# Side-chain swaps in a nanobody modelled against an Hpt domain

Target, an Hpt domain-containing protein from Celeribacter sp.: MINISSLKTLENEIGYEDFMEVATLFLSEMDEALEKLPQIKDAPAMGDTLHFLKGASLNLGLTEFSELCISGEHHAKLGQIDAIDSAKIAEVYTASRHCLTDYLSGIGNTD

Starting nanobody, numbered sequentially along the chain: QVQLVESGGGLVQPGRSLRLSCAASGYKLRLLYMAWYRQAPGKQRELVASIFLLDLTDYADSVKGRFTISRDNGKNTVYLQMNSLKPEDTAVYYCNVMDDTYWGQGTQVTVSS

Folding the sequences together gives this model.
């Protein structure tokens, strides 16, 4: 569901405080994107949204969710919005989000 | 608040190069997703290139192999190196953070004989 090695790599590169800020920011932005996703009818707009979700999820190690975003972006580039299962994407996001937030709460300030 | 300032545009002949800059202030660039978009007259704004943390980059098919996005976190600046420019690259180029909130003013790139 989540890749702990990816999360540790990001934290090591930018530091604990910046890592927590990035995780919070990306979660907030991904939550907003997921709320809008079922309503997007324009293929370029759908593609841009899934592109952001892909990159943010890869940075945060949401491996399974990122694969759905990659596939969805591919379909959007082909104009195939009906092939994109936004309910499935939201389902996997919700599960991935819970795993990530549990991880984040476990690594709180240990200094 | 975040402020974004694009520069580096101009008029060039086909086959030449330009380097666009986007200077950010208000946030640490190393914490931000950054993207370059472009908008030609009468067309929709389109994503050109993006950079996420740890130099995770992506490009529109129309510019792959010709354009390179990069950043200098020390200068809080993102770059777009545009090589082998074509007339169809003519547009106003915008930098953006996140999906909709922070946009620069744009810089004009014109590729013409």
């Amino acid at each position: 569901m989540i890749n702990i090695s990816s999360l540790k790599t990001l934290e090591n590169e930018i530091g604990y405080e910046d890592f927590m800020e990035v995780a919070t920011l990306f979660l907030s932005e991904m939550d907003e994107a997921l709320e809008k996703l079922p309503q997007i009818k324009d293929a370029p707009a759908m593609g841009d949204t899934l592109h952001f979700l892909k990159g943010a999820s890869l940075n945060l190690g949401l491996t399974e969710f990122s694969e759905l975003c990659i596939s969805g972006e591919h379909h959007a580039k082909l104009g195939q919005i009906d092939a994109i299962d936004s309910a499935k994407i939201a389902e996997v996001y919700t599960a991935s989000r819970h795993c990530l937030t549990d991880y984040l709460s476990g690594i709180g300030n240990t200094d | 608040q975040v402020q974004l300032v694009e520069s580096g545009g101009g008029l060039v002949q086909p086959g030449r190069s330009l380097r666009l800059s986007c200077a950010a202030s208000g946030y640490k660039l190393r914490l931000l997703y950054m993207a370059w978009y472009r908008q030609a007259p009468g067309k929709q704004r389109e994503l050109v290139a993006s950079i996420f943390l740890l130099d995770l980059t992506d490009y529109a098919d129309s510019v792959k192999g010709r354009f390179t996005i990069s950043r200098d976190n020390g200068k809080n600046t993102v770059y777009l190196q545009m090589n082998s420019l074509k007339p169809e690259d003519t547009a106003v180029y915008y930098c953006n953070v996140m999906d909709d909130t922070y946009w620069g003013q744009g810089t004009q790139v014109t590729v013409s004989s």

All structures and outcomes were computed, and none was tested experimentally.

1. Leu53→Arg/Leu56→Asn was predicted to destabilize the complex severely. In the nanobody's CDR2, Leu53 had packed against target Leu10, Val22 and Asn59, and Leu56 against target Gly55 and Leu58. No reliable pose emerged, perhaps because arginine brought charge into a nonpolar patch.

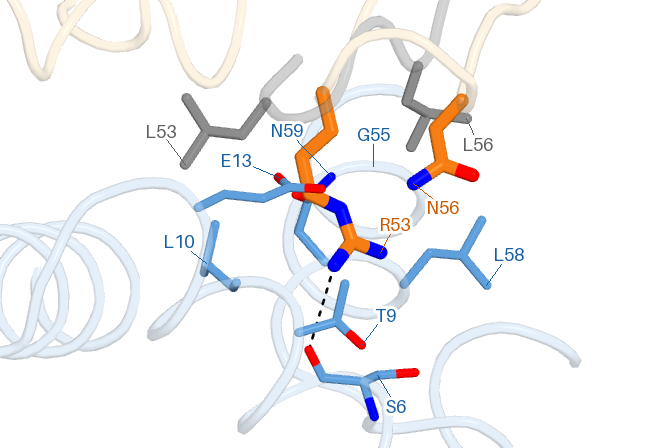
Leu53→Arg/Leu56→Asn near target Leu10, Leu58 and Asn59, with old side chains gray, new ones orange and target residues blue. Throughout, dashed lines are the polar contacts of just the one model drawn; the text goes by what most predictions agree on, which may be fewer bonds.

2. With Arg30→Gly/Phe52→Thr/Asp58→Glu, predicted affinity fell steeply. Arg30 in CDR1 had formed a salt bridge with target Asp18, and the nanobody's Phe52 had rested on target Phe52, Gly55 and Ala56. Losing both a charge and an aromatic ring may explain the uncertain placement.

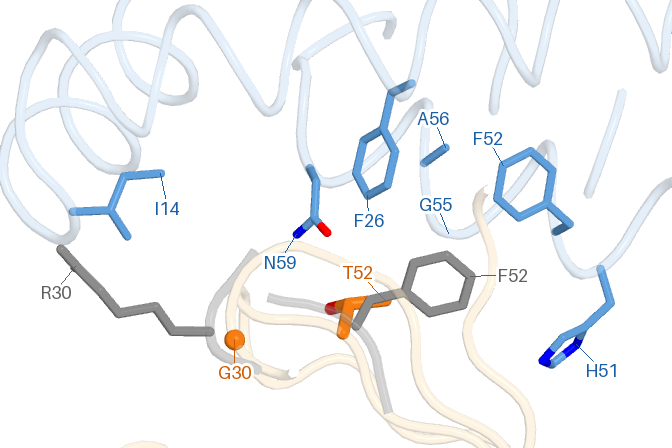
Phe52→Thr and Arg30→Gly, overlaid on the earlier pose, near target Ile14, Phe52 and Gly55.

3. Leu53→Pro/Asp58→Gly/Asp99→Ser was predicted to weaken binding. Proline met target Phe26 but lost leucine's packing on target Leu10 and Val22 and its backbone hydrogen bond to target Asn59. Gly58 gave up a salt bridge to target Lys54, and Ser99 in CDR3 found no steady partner.

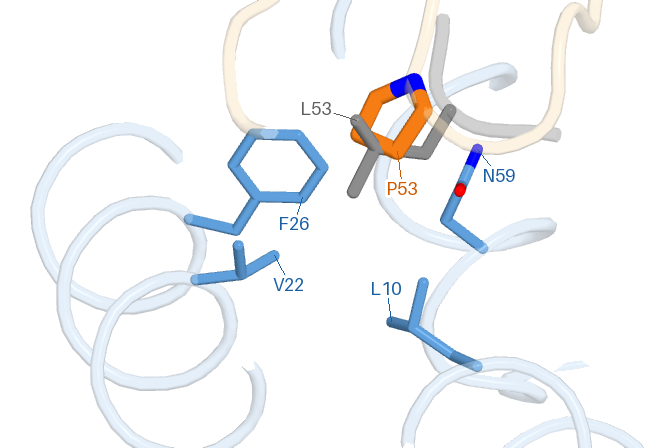
Leu53→Pro with target Leu10, Val22, Phe26 and Asn59.

4. Predicted affinity dropped sharply with Tyr33→Arg/Leu56→Asp. Charges replaced side chains that had packed on target Phe52 and Leu58, respectively, plausibly a poor match for those nonpolar partners. The nanobody could not be docked with confidence.

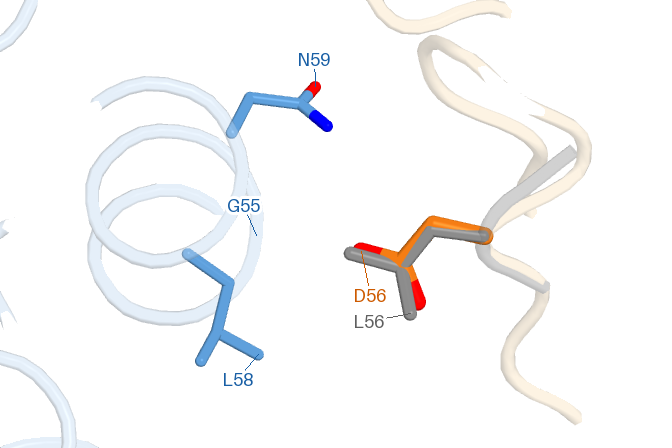
Leu56→Asp, overlaid on the earlier pose, with target Gly55, Leu58 and Asn59.

5. Leu29→Ser/Asp99→Asn was predicted to stabilize the complex. Ser29 hydrogen-bonded to target Glu21, where leucine had made no lasting contact. Asp99 had only grazed target Glu29 and Lys36, whereas neutral asparagine packed on target Phe52. The nanobody's Leu32 and Phe52 also gained contact with target Phe26. This design replaced the start as the incumbent.

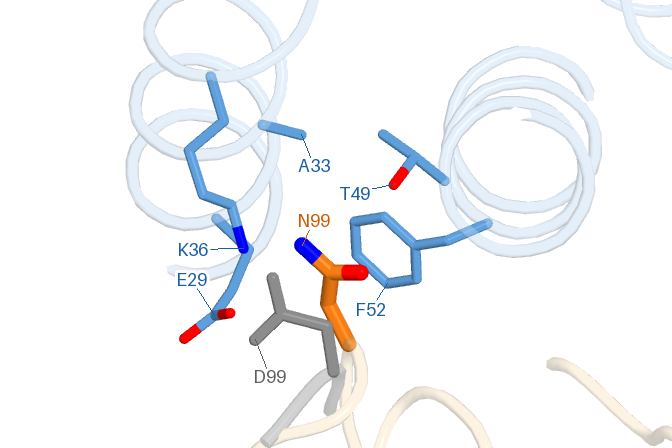
Asp99→Asn with target Glu29, Lys36 and Phe52.

6. Arg30→Tyr/Leu53→Gln/Leu54→Phe was predicted to weaken binding greatly. It removed the charge paired with target Asp18 and altered both leucines touching target Leu10. Without a dependable pose, the cause remained unclear.

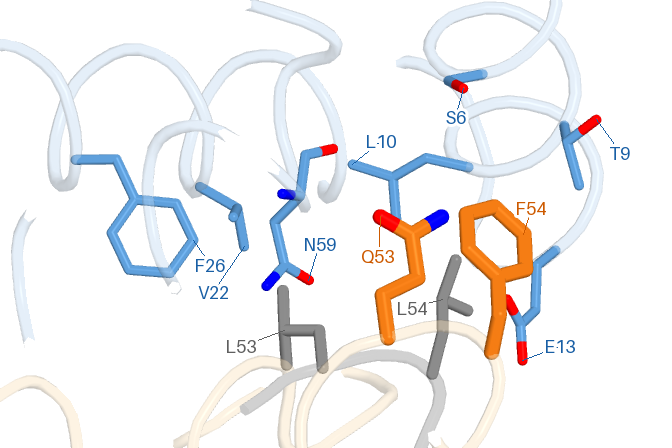
Leu53→Gln and Leu54→Phe near target Leu10, Glu13 and Val22.

7. For Arg30→Asn/Leu32→Glu/Asp58→Tyr, predicted affinity fell far below the incumbent's. Asn30 only brushed target Asp18, and Tyr58 packed on target His51 and Lys54 without aspartate's salt bridge. Glu32 lost target Leu25 and lay against target Val22 and Phe26, probably a costly setting for a carboxylate.

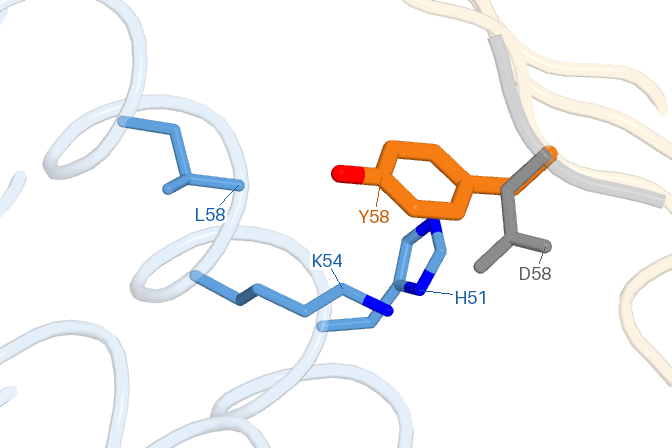
Asp58→Tyr with target His51, Lys54 and Leu58.

8. Leu56→Glu/Asp100→Thr was predicted to destabilize the complex markedly. Glu56 surrendered the packing on target Gly55 and Leu58 and scarcely reached target Asn59, while position 100 had no steady contact before or after. Nearby contacts rearranged, and the two Phe52 residues, nanobody and target, parted.

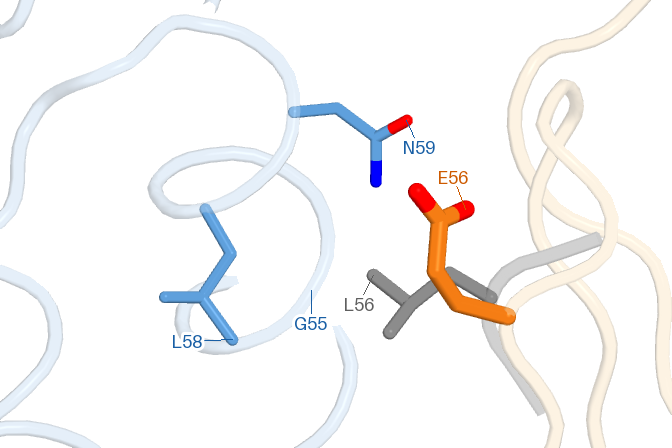
Leu56→Glu with target Gly55, Leu58 and Asn59.

9. A large fall in predicted affinity followed Leu54→Lys/Leu56→Met/Asp58→Leu. Met56 preserved leucine's contacts, but Lys54 kept only target Leu10, losing target Glu13 despite its opposite charge. Leu58 exchanged the salt bridge with target Lys54 for packing. No single swap could be blamed.

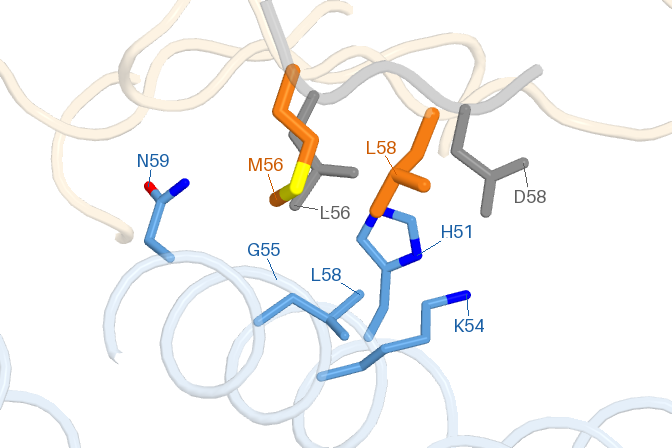
Leu56→Met and Asp58→Leu with target His51, Lys54 and Leu58.

10. Arg30→Ser/Leu53→Ile was predicted to weaken binding substantially. Ile53 lost the backbone hydrogen bond but packed more widely, adding target Ile14, Phe26 and Asn59. Ser30 retained neither arginine's packing on target Ile14 nor its salt bridge to target Asp18, which seemed the likelier cost.

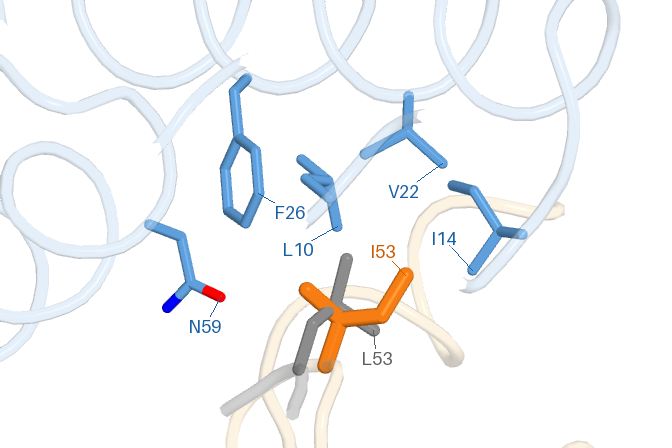
Leu53→Ile with target Leu10, Ile14, Val22 and Phe26.

11. With Ser29→Val/Leu53→Val/Leu56→Glu, predicted affinity fell heavily. Val53 stayed on the nonpolar patch, but Val29 lost the hydrogen bond to target Glu21 and Glu56 had no steady partner. The pose shifted, drawing the nanobody's Leu32 off target Val22 and Leu25; new polar contacts from its Tyr27 and Lys28 apparently did not compensate.

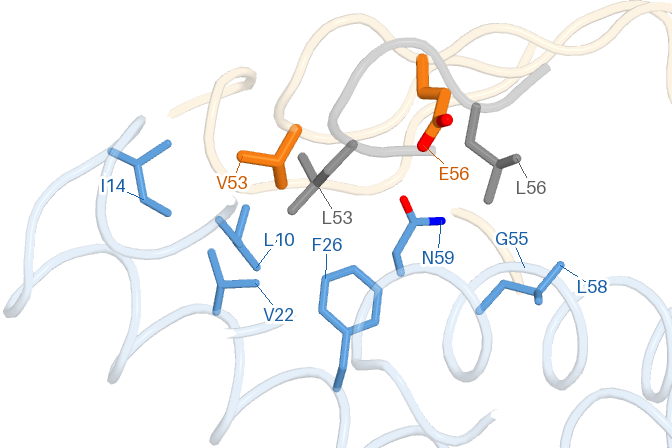
Leu53→Val and Leu56→Glu near target Leu10, Val22 and Asn59.

12. Tyr33→Arg/Leu54→Phe was predicted to destabilize the complex. Arg33 kept tyrosine's contact with target Phe52 but lost target His51. Phe54 traded target Glu13 for Ile14, while the nanobody's Arg30 lost Ile14 and its Leu53 lost target Leu10, suggesting that the larger ring crowded its neighbors.

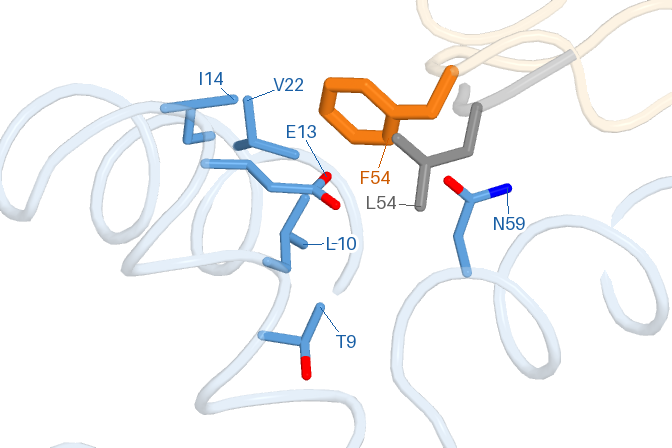
Leu54→Phe with target Leu10, Glu13 and Ile14.

13. Ser29→Tyr/Leu32→Glu/Leu54→Ile was predicted to weaken binding severely. No trustworthy pose resulted. Leu32 had lain against target Val22, Leu25 and Phe26, so the charge introduced there was again a plausible cause.

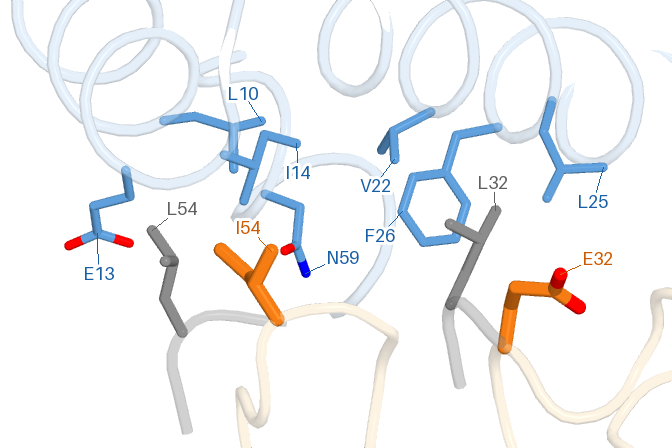
Leu54→Ile and Leu32→Glu near target Leu10, Val22, Leu25 and Phe26.

14. With Leu53→Ile/Leu56→Glu/Thr101→Asp, predicted affinity rose. Ile53 kept target Val22 and exchanged target Leu10 and the backbone hydrogen bond for packing on target Phe26. Glu56 now hydrogen-bonded to target Asn59, perhaps making up for that lost bond. Asp101 in CDR3 merely skimmed target Lys36, and framework Gln44 gained a hydrogen bond to target Asp42. Ile53 and Glu56 had each appeared in poorer designs, so their value seemed to depend on context. This design became the incumbent.

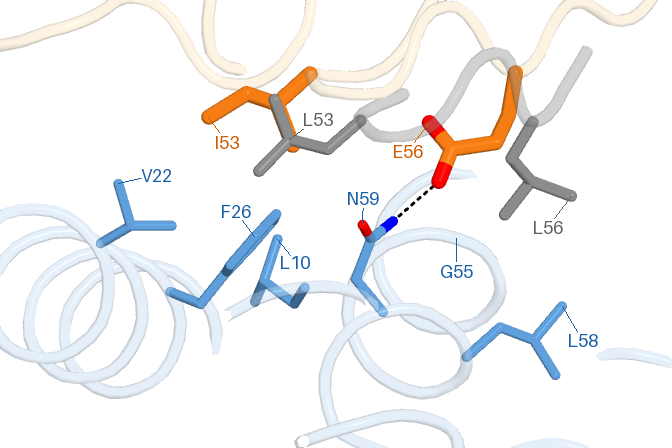
Leu53→Ile and Leu56→Glu with target Val22, Phe26 and Asn59.

15. Ser29→Ile/Phe52→Trp was predicted to destabilize the complex greatly. Ser29 had by then only grazed target Leu25, and isoleucine made no steady contact. Trp52 lost target Phe52, and the nanobody's Leu32 left target Val22, Leu25 and Phe26. The bulkier ring may have displaced CDR1.

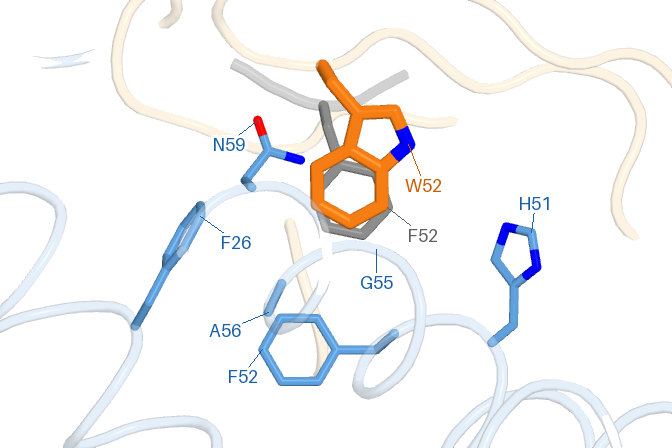
Phe52→Trp with target Phe26, Phe52, Gly55 and Ala56.

16. Predicted affinity fell steeply with Phe52→Trp/Asp58→Trp/Asn99→Tyr. Trp52 kept phenylalanine's partners, and Tyr99 added a hydrogen bond to target Thr49. However, Trp58 gave up the salt bridge to target Lys54, and hydrogen bonds from the nanobody's Tyr37 and Glu56 to target Asp48 and Asn59 disappeared. Together, the larger rings may have unseated the nanobody.

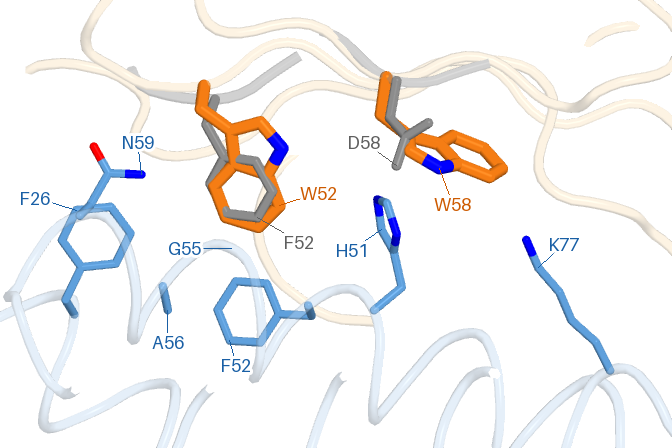
Phe52→Trp and Asp58→Trp near target Phe26, His51 and Phe52.

17. Leu32→Pro/Tyr33→Gly/Asn99→Ser was predicted to weaken binding drastically. The original side chains had together covered target Val22, Leu25, Phe26, His51 and Phe52. Their smaller replacements probably left too little packing, and no convincing pose was found.

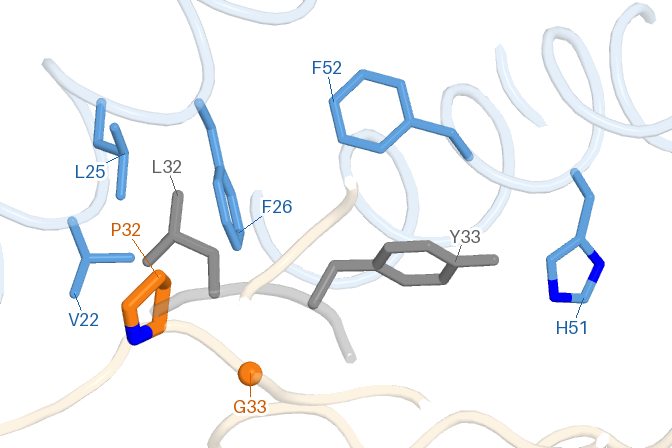
Leu32→Pro and Tyr33→Gly near target Leu25, Phe26, His51 and Phe52.

18. Glu56→Gln/Asp58→Trp/Asn99→Met was predicted to strengthen binding. Gln56 kept the hydrogen bond to target Asn59 without a charge. Trp58 packed on target His51, so the salt bridge to target Lys54 appeared dispensable. Flexible Met99 retained target Phe52 and added target Asp48, which framework Leu47 also reached. No swap could be credited alone, but all three were kept.

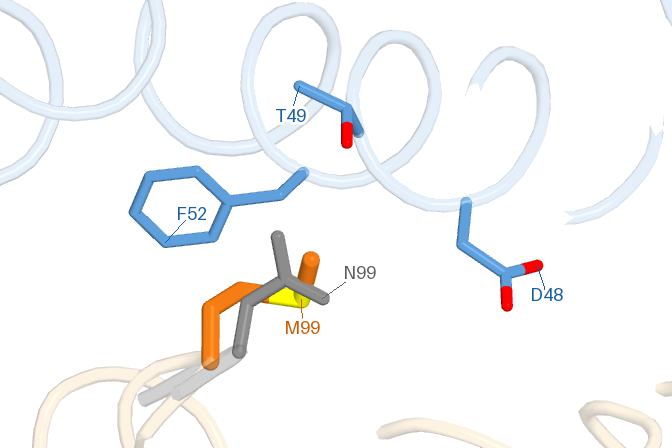
Asn99→Met with target Asp48, Thr49 and Phe52.

Design 18, which built on designs 5 and 14, was the best overall, with a confidently modelled interface and a predicted affinity far above that of the start.

Final nanobody: QVQLVESGGGLVQPGRSLRLSCAASGYKSRLLYMAWYRQAPGKQRELVASIFILDQTWYADSVKGRFTISRDNGKNTVYLQMNSLKPEDTAVYYCNVMMDDYWGQGTQVTVSS

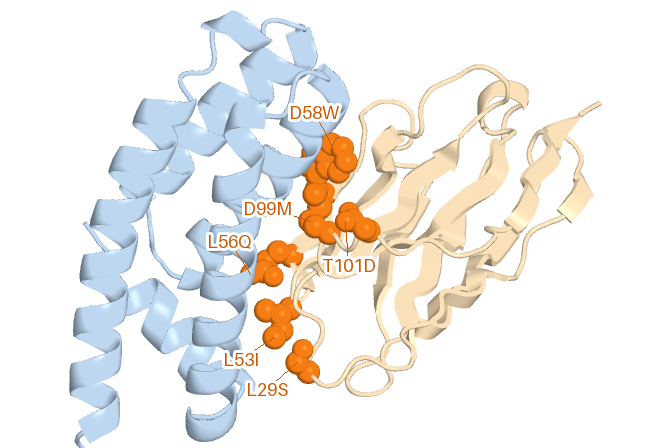
The final complex, with the target pale blue, the nanobody pale orange and side chains differing from the start as orange spheres.

For this target, the predictions favored nonpolar packing on its helices, edged by polar contacts. Nanobody Leu32, Ile53 and Leu54 together covered target Leu10, Val22, Leu25 and Phe26, with Met98 also on Leu25. Nanobody Phe52 fitted over target Phe26, Phe52, Gly55 and Ala56, while Tyr33 lay against target His51 and Phe52. At the edges, the favored residues were Arg30 paired with target Asp18, a small serine at 29, a hydrogen-bonding side chain at 56 facing target Asn59, tryptophan at 58 on target His51, and neutral methionine at 99 on target Phe52. Framework Tyr37, Gln44 and Asp61 added polar links to target Asp48, Asp42 and Lys77.

The predictions argued against removing Arg30, placing charge or proline at 32 or 53, shrinking or enlarging the ring at 52, and replacing Tyr33 or Leu54. Because every design combined several swaps, these preferences remain inferences.